# A minibinder for a gammaproteobacterial thioesterase

An arginine on a target helix marks this site on a thioesterase from Gammaproteobacteria. Beside it lie a phenylalanine, several charged side chains and neighboring strands. All structures and binding effects here are computed, and only experiments could confirm them.

Target: MVDLIALQALYDAEISLVEPMQLKVVSFVDDSLTVRAPLECNKNHHGTAFGGSLYCGLLLAGWGHVHLLLEEAGLKADIVVSKAEIKYRLPVAQDFEAYTVAPKAEFKQRFLEGVGKKGRGKLELTSRVDVDGKQAAALKVQFTVY

Starting binder: NNGENDSPKTKALKKLLRKLMKEYAKRNGISVDQVMFDLSIDKVDELDEEDAKKDIEVLKKLMQ

Predicted starting complex, target first:
């Protein structure tokens, strides 16, 4: 059982940008982590969501997901981003949620086994922000854990 | 472990694994390096027999 209150506390304590973004953990269901942020403190000069805030929300959804997988497995490790690719498709003119796409179970299992046996593992996650059911932004992140 | 003292069985498993990684990579339009990333493999030669078997089975399942 994962503790979303503890994840929010970890974000608040360890990641300085979380507070000014007002980033909040929403849910972890069906192997998908959702976080949200209000538009108001994350605006660009056009009044839509700043691309940097979208990136941070998408990245922290992925980072938080990896953290929860490690916690659930009883594992401790440092999470490092080794590669990230973002695509911006639509403007976001509202409060937004970033959610992870559930990873393939087979790659997740090998990841957790690697961390448990060798103290190292690798996992790629995709996260998305949708507007009206359409992908507005997507981030593919490669995490290395040790 | 650099694979120098692998049994004939382990050597054969690593050869099959490399072949399956190339096939999976080609089918999915990704590099073999990406397949190695997805399987959390640093070097195939460093795998033991058990890990080589597991990775073979993973790729076979994914390519069904």
């Amino acid at each position: 059982m994962v503790d979303l209150i503890a994840l929010q506390a970890l974000y608040d304590a360890e990641i300085s940008l979380v507070e000014p973004m007002q980033l909040k953990v929403v849910s972890f269901v069906d192997d998908s982590l959702t976080v949200r942020a209000p538009l108001e403190c994350n605006k660009n000069h056009h009044g839509t969501a700043f691309g940097g805030s979208l990136y941070c929300g998408l990245l922290l959804a992925g980072w938080g997901h990896v953290h929860l997988l490690l916690e659930e497995a009883g594992l401790k490790a440092d999470i490092v981003v080794s590669k990230a690719e973002i695509k911006y498709r639509l403007p976001v003119a509202q409060d937004f949620e970033a959610y992870t796409v559930a990873p393939k179970a087979e790659f997740k299992q090998r990841f957790l086994e690697g961390v448990g046996k060798k103290g190292r593992g690798k996992l790629e996650l995709t996260s998305r922000v949708d507007v009206d059911g359409k992908q507005a932004a997507a981030l593919k992140v490669q995490f290395t854990v040790y | 472990n650099n694979g120098e003292n692998d049994s004939p069985k382990t050597k054969a498993l690593k050869k099959l694994l490399r072949k399956l990684m190339k096939e999976y990579a080609k089918r999915n339009g990704i590099s073999v390096d990406q397949v190695m990333f997805d399987l959390s493999i640093d070097k195939v030669d460093e795998l033991d027999e058990e890990d080589a078997k597991k990775d073979i089975e993973v790729l076979k399942k994914l390519m069904q």

Residues numbered up to 64 below are the binder's, and all higher numbers are the target's. Initially, binder helix 2 lies against target F107 and the strands, the following loop meets R120 and K122, and helix 3 runs along E106 and R110. Each variant is compared with its parent, the best design so far.

## Helix 2 and its neighbors

Q: What do D38M and D51E do?

A: Predicted affinity is far lower, and the model finds no reliable pose. In the parent, D38 rests on F107, while D51 forms salt bridges with R110, K117 and K118. Methionine removes a charge and glutamate extends one, and either could upset the fit.

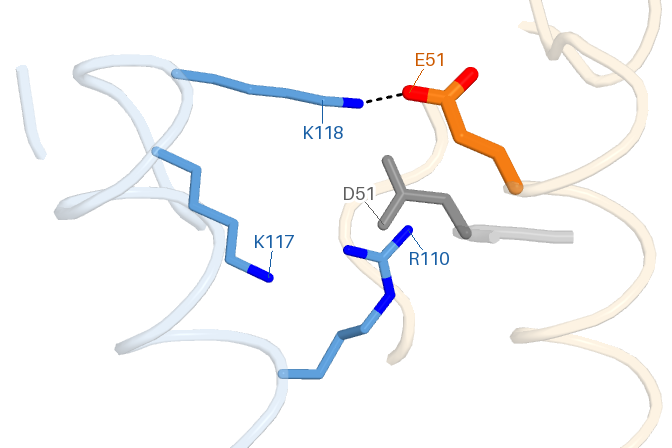
D51E near target R110, K117 and K118, with the old side chain gray, the new one orange and target residues blue. Dashes in these pictures mark polar contacts in a single prediction; the description keeps to bonds found in a majority of the models.

Q: How does F37W fare with S40Q and K54A?

A: The variant is much less likely to bind, by the model, and its placement is uncertain. All the substitutions affect contacts: F37 lies against K122, L123, E124 and Q142, S40 hydrogen-bonds to the K122 backbone, and K54 pairs with E113. None can be singled out.

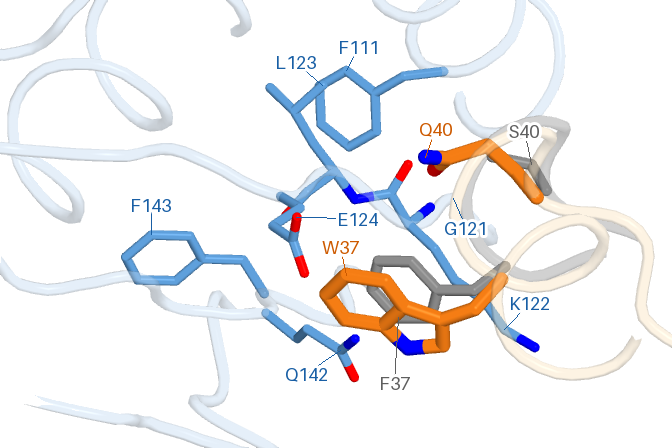
F37W and S40Q, laid onto the parent's pose, near target F111, K122 and E124.

Q: And F37W with E50I?

A: It underperforms badly in silico, again without a dependable pose. E50 only grazes K117, so suspicion falls on tryptophan, whose larger ring may sit poorly on the strands.

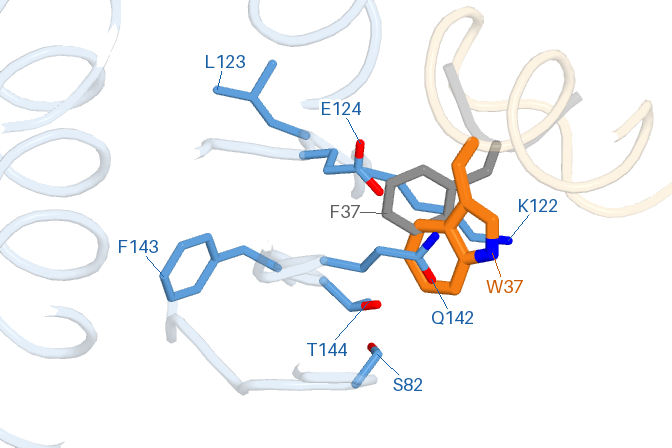
F37W near target K122, L123, E124 and Q142.

Q: What follows from N2S and S40N?

A: The predicted effect is about neutral, so the parent stays. Position 2 makes no lasting contact. N40 keeps the hydrogen bond to the K122 backbone and also packs against that residue. The L39 backbone gains a hydrogen bond to R110, but D51 loses its salt bridges, perhaps cancelling the gains.

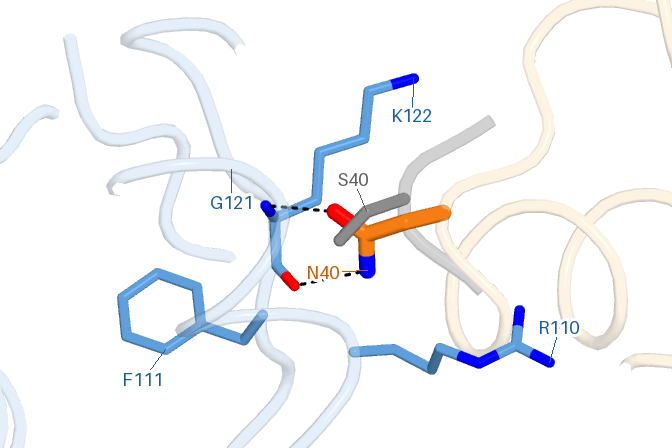
S40N near target R110, F111 and K122.

## The flanks of the interface

Q: What happens with Q34Y and V58H?

A: Predicted affinity is much lower, with no convincing pose. Q34 hydrogen-bonds to E124 and Q142, and V58 nestles against E106 and R110. Rigid rings may fit poorly at either place.

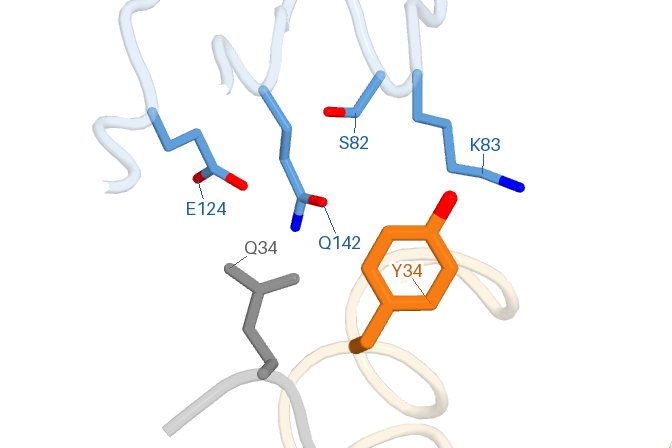
Q34Y near target E124 and Q142.

Q: What about D42S with K61D?

A: The predicted effect is strongly negative, and the binder cannot be placed reliably. Both substitutions undo charge pairing: serine cannot replace the salt bridges from D42 to R120 and K122, and D61 would put an acid where lysine pairs with E106.

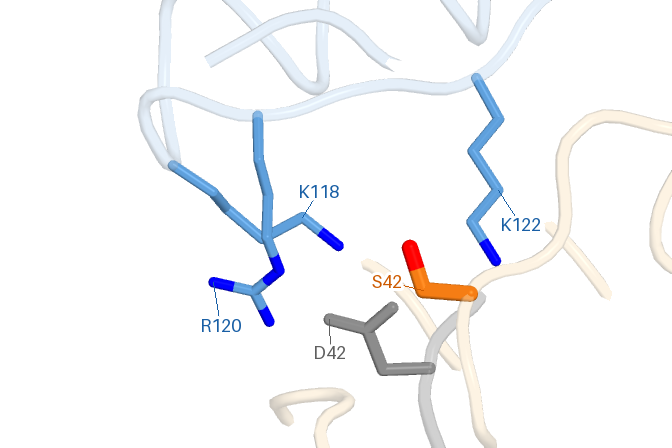
D42S near target K118, R120 and K122.

Q: How does helix 3 respond to E50A, V58P and K61R?

A: The variant falls far below the parent in silico and has no trustworthy pose. E50 has little contact to lose, and arginine keeps the charge facing E106. Proline is the likeliest cause, since it tends to break helices and here replaces a packing residue.

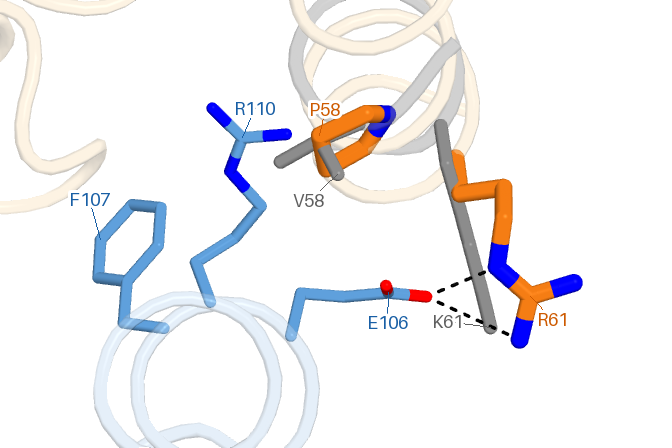
V58P and K61R near target E106, F107 and R110.

## The middle of the site

Q: What comes of F37Q, D38F and D42W?

A: By the model, binding is far less likely, and no pose is well supported. The variant removes the ring lying on the strands, adds bulk beside F107 and drops the acid that pairs with R120 and K122. Any of these could be responsible.

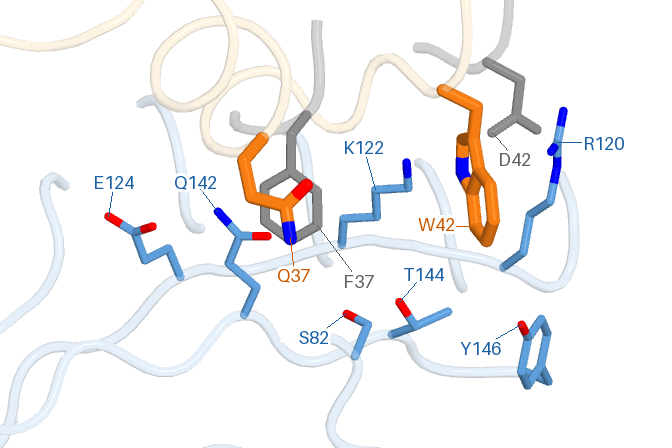
F37Q and D42W near target R120, K122, E124 and Q142.

Q: How do S40Q and D51E combine?

A: Predicted affinity is lower. Q40 keeps the hydrogen bond to the K122 backbone, and both it and L39 now lean on R110. However, E51 loses the salt bridges that aspartate makes, and Q34 lets go of E124. Keeping a charge evidently does not guarantee keeping its partners.

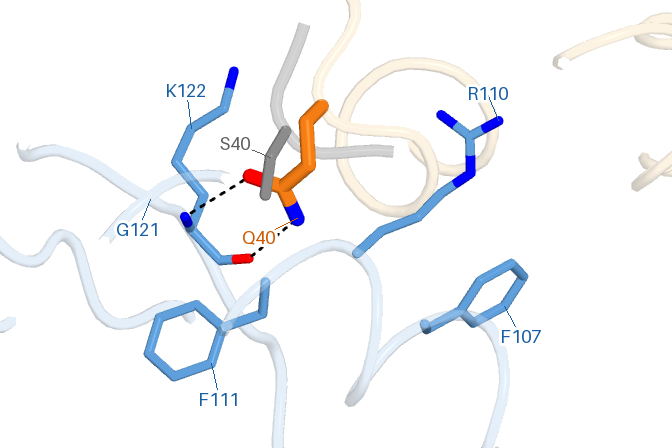
S40Q near target R110, F111 and K122.

Q: What does S40N do alongside V58I?

A: Predicted affinity is much higher, and this variant becomes the parent. N40 again packs on K122, the L39 backbone bonds to R110, and L62 reaches K104. D51 gives up K117 and K118 but keeps R110. Since S40N with N2S is neutral, isoleucine probably matters, perhaps because its extra carbon better covers the nonpolar stems of E106 and R110.

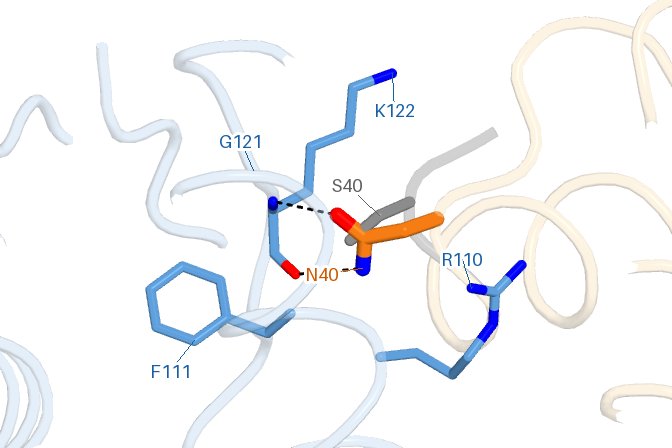
S40N near target R110, G121 and K122.

## The strand face and its surroundings

Q: What is the result of F37M, L47A and K61E?

A: The predicted effect is sharply negative, leaving the pose unresolved. Methionine lacks the flat ring that covers the strands, and E61 would face E106 with a like charge. L47 has no steady target contact, though it might support the fold.

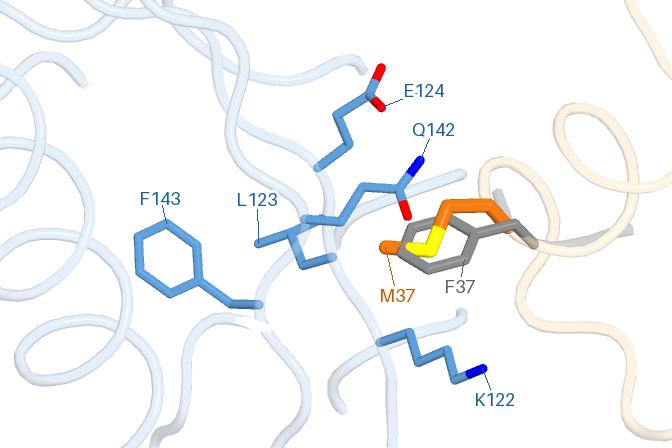
F37M near target K122, L123, E124 and Q142.

Q: How about F37Y with I58V?

A: This pair underperforms by a wide margin in silico. Y37 keeps the strand packing and adds a hydrogen bond to the F143 backbone. But V58 touches only E106, and the salt bridge from D51 to R110 disappears. This fits a preference for isoleucine, although tyrosine may also carry a cost.

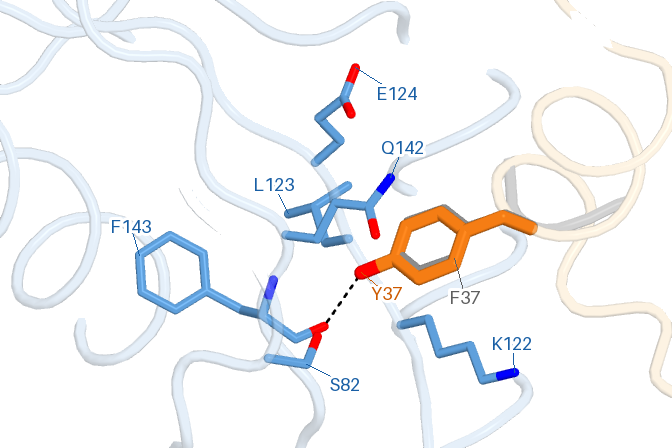
F37Y near target K122, E124 and F143.

Q: What do K22A and Q34K bring?

A: The variant is more likely to bind, by the model, and both substitutions are carried forward. Position 34 trades a hydrogen bond to Q142 for a salt bridge with E124, and acidic D38 no longer sits close to that glutamate. Position 22 stays clear of the target, so the new charge pair is the more plausible reason.

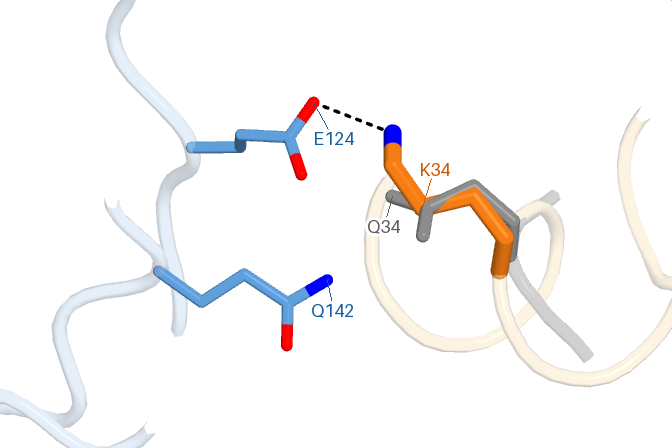
Q34K near target E124 and Q142.

Q: How does F37W behave with E50D and D55G?

A: Predicted affinity is far lower. W37 keeps the same strand partners, and position 50 makes no steady contact. G55 forfeits a salt bridge to R110 and may loosen helix 3, where D51 also loses R110 and K54 loses E113. Tryptophan's own share remains unclear.

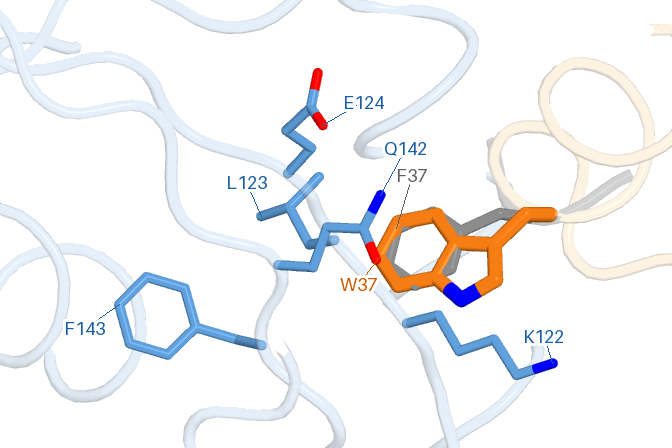
F37W near target K122, L123 and Q142.

## The loop and helices 1 and 3

Q: What happens with D38E and N40G?

A: Binding is much less likely, by the model, and no clear pose emerges. D38 rests on F107, and a longer acid might approach E124. Glycine removes the side chain that packs between R110 and K122 and may make the loop floppier.

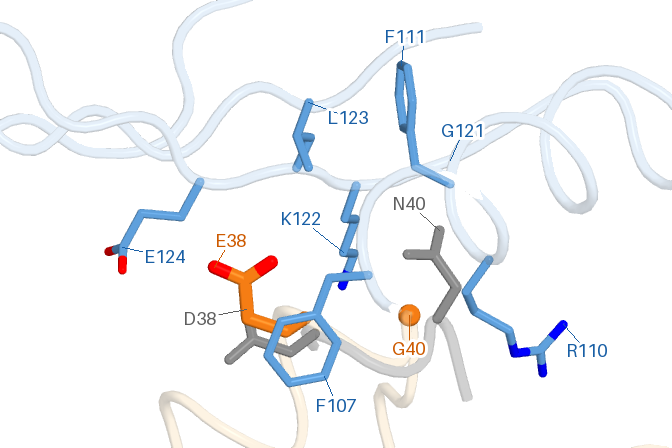
D38E and N40G near target F107, R110, K122 and E124.

Q: What do K9E, T10V and L20M do in helix 1?

A: The variant outperforms the parent in silico and replaces it. The contacts do not explain why: none of these positions steadily touches the target, and the only new feature is D51 nearing like-charged E113. An effect on the binder's own fold is possible.

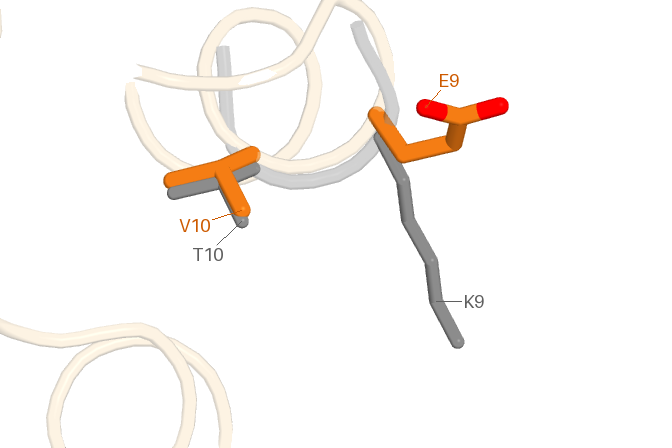
K9E and T10V, with no target residue close enough to be drawn.

Q: How do A22E, N40Q and K54E fare?

A: The predicted effect is negative. E22 stays away from the target. Q40 keeps its hydrogen bond to the K122 backbone but shifts its packing from K122 to F111, and L39 loses its bond to R110. E54 gains a salt bridge to R110 but now faces its former partner, E113, with a like charge. The losses seem to outweigh the gains.

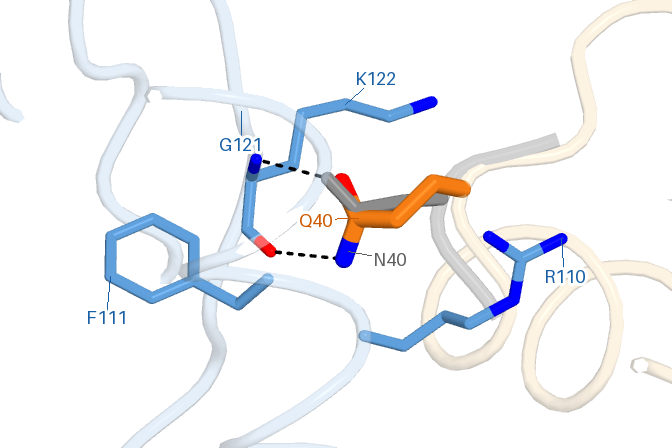
N40Q near target R110, F111 and K122.

Q: What about Y24K with I58Y?

A: Predicted affinity is much lower, and the binder has no settled placement. Lysine removes a ring that packs on F107, while tyrosine may be too bulky for the spot against E106 and R110. Their effects cannot be separated.

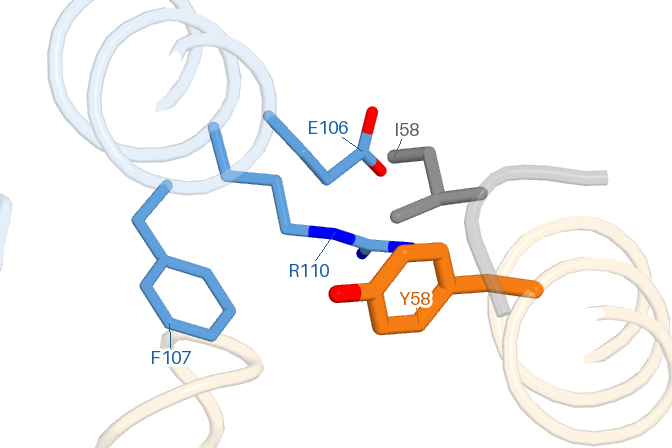
I58Y near target E106, F107 and R110.

## What the target wants

The best design carries K9E, T10V, L20M, K22A, Q34K, N40 in place of S40, and V58I. Its predicted affinity is much higher than that of the starting binder, and its interface is modelled with confidence.

Final binder: NNGENDSPEVKALKKLLRKMMAEYAKRNGISVDKVMFDLNIDKVDELDEEDAKKDIEILKKLMQ

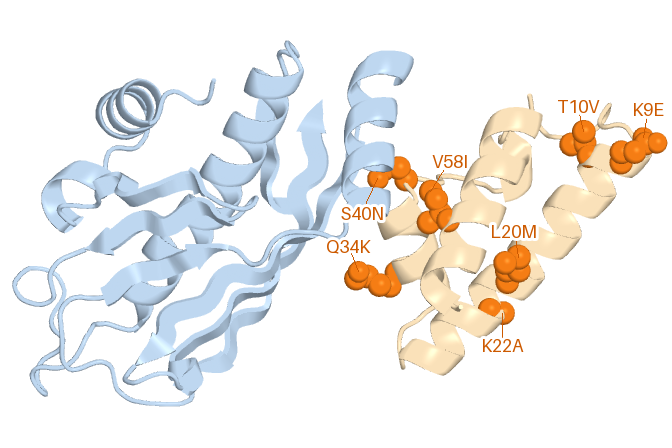
The final complex, with the target pale blue, the binder pale orange and side chains that differ from the start as orange spheres.

The predictions favor close packing bordered by paired charges. Binder Y24, D38, L39 and L62 surround target F107, phenylalanine at 37 covers the strands, and isoleucine at 58 lies against E106 and R110. Asparagine at 40 packs on R110 and K122 and bonds to the K122 backbone. Acids suit position 42, facing R120 and K122, and positions 51 and 55, facing R110. Lysines suit 34, 54 and 61, opposite E124, E113 and E106.

The predictions disfavor replacing F37 or D38, placing rings or proline at 58, putting glycine at 40 or 55, lengthening D51, and reversing the charge at 54 or 61. These substitutions all come in combinations, so each warning is an inference.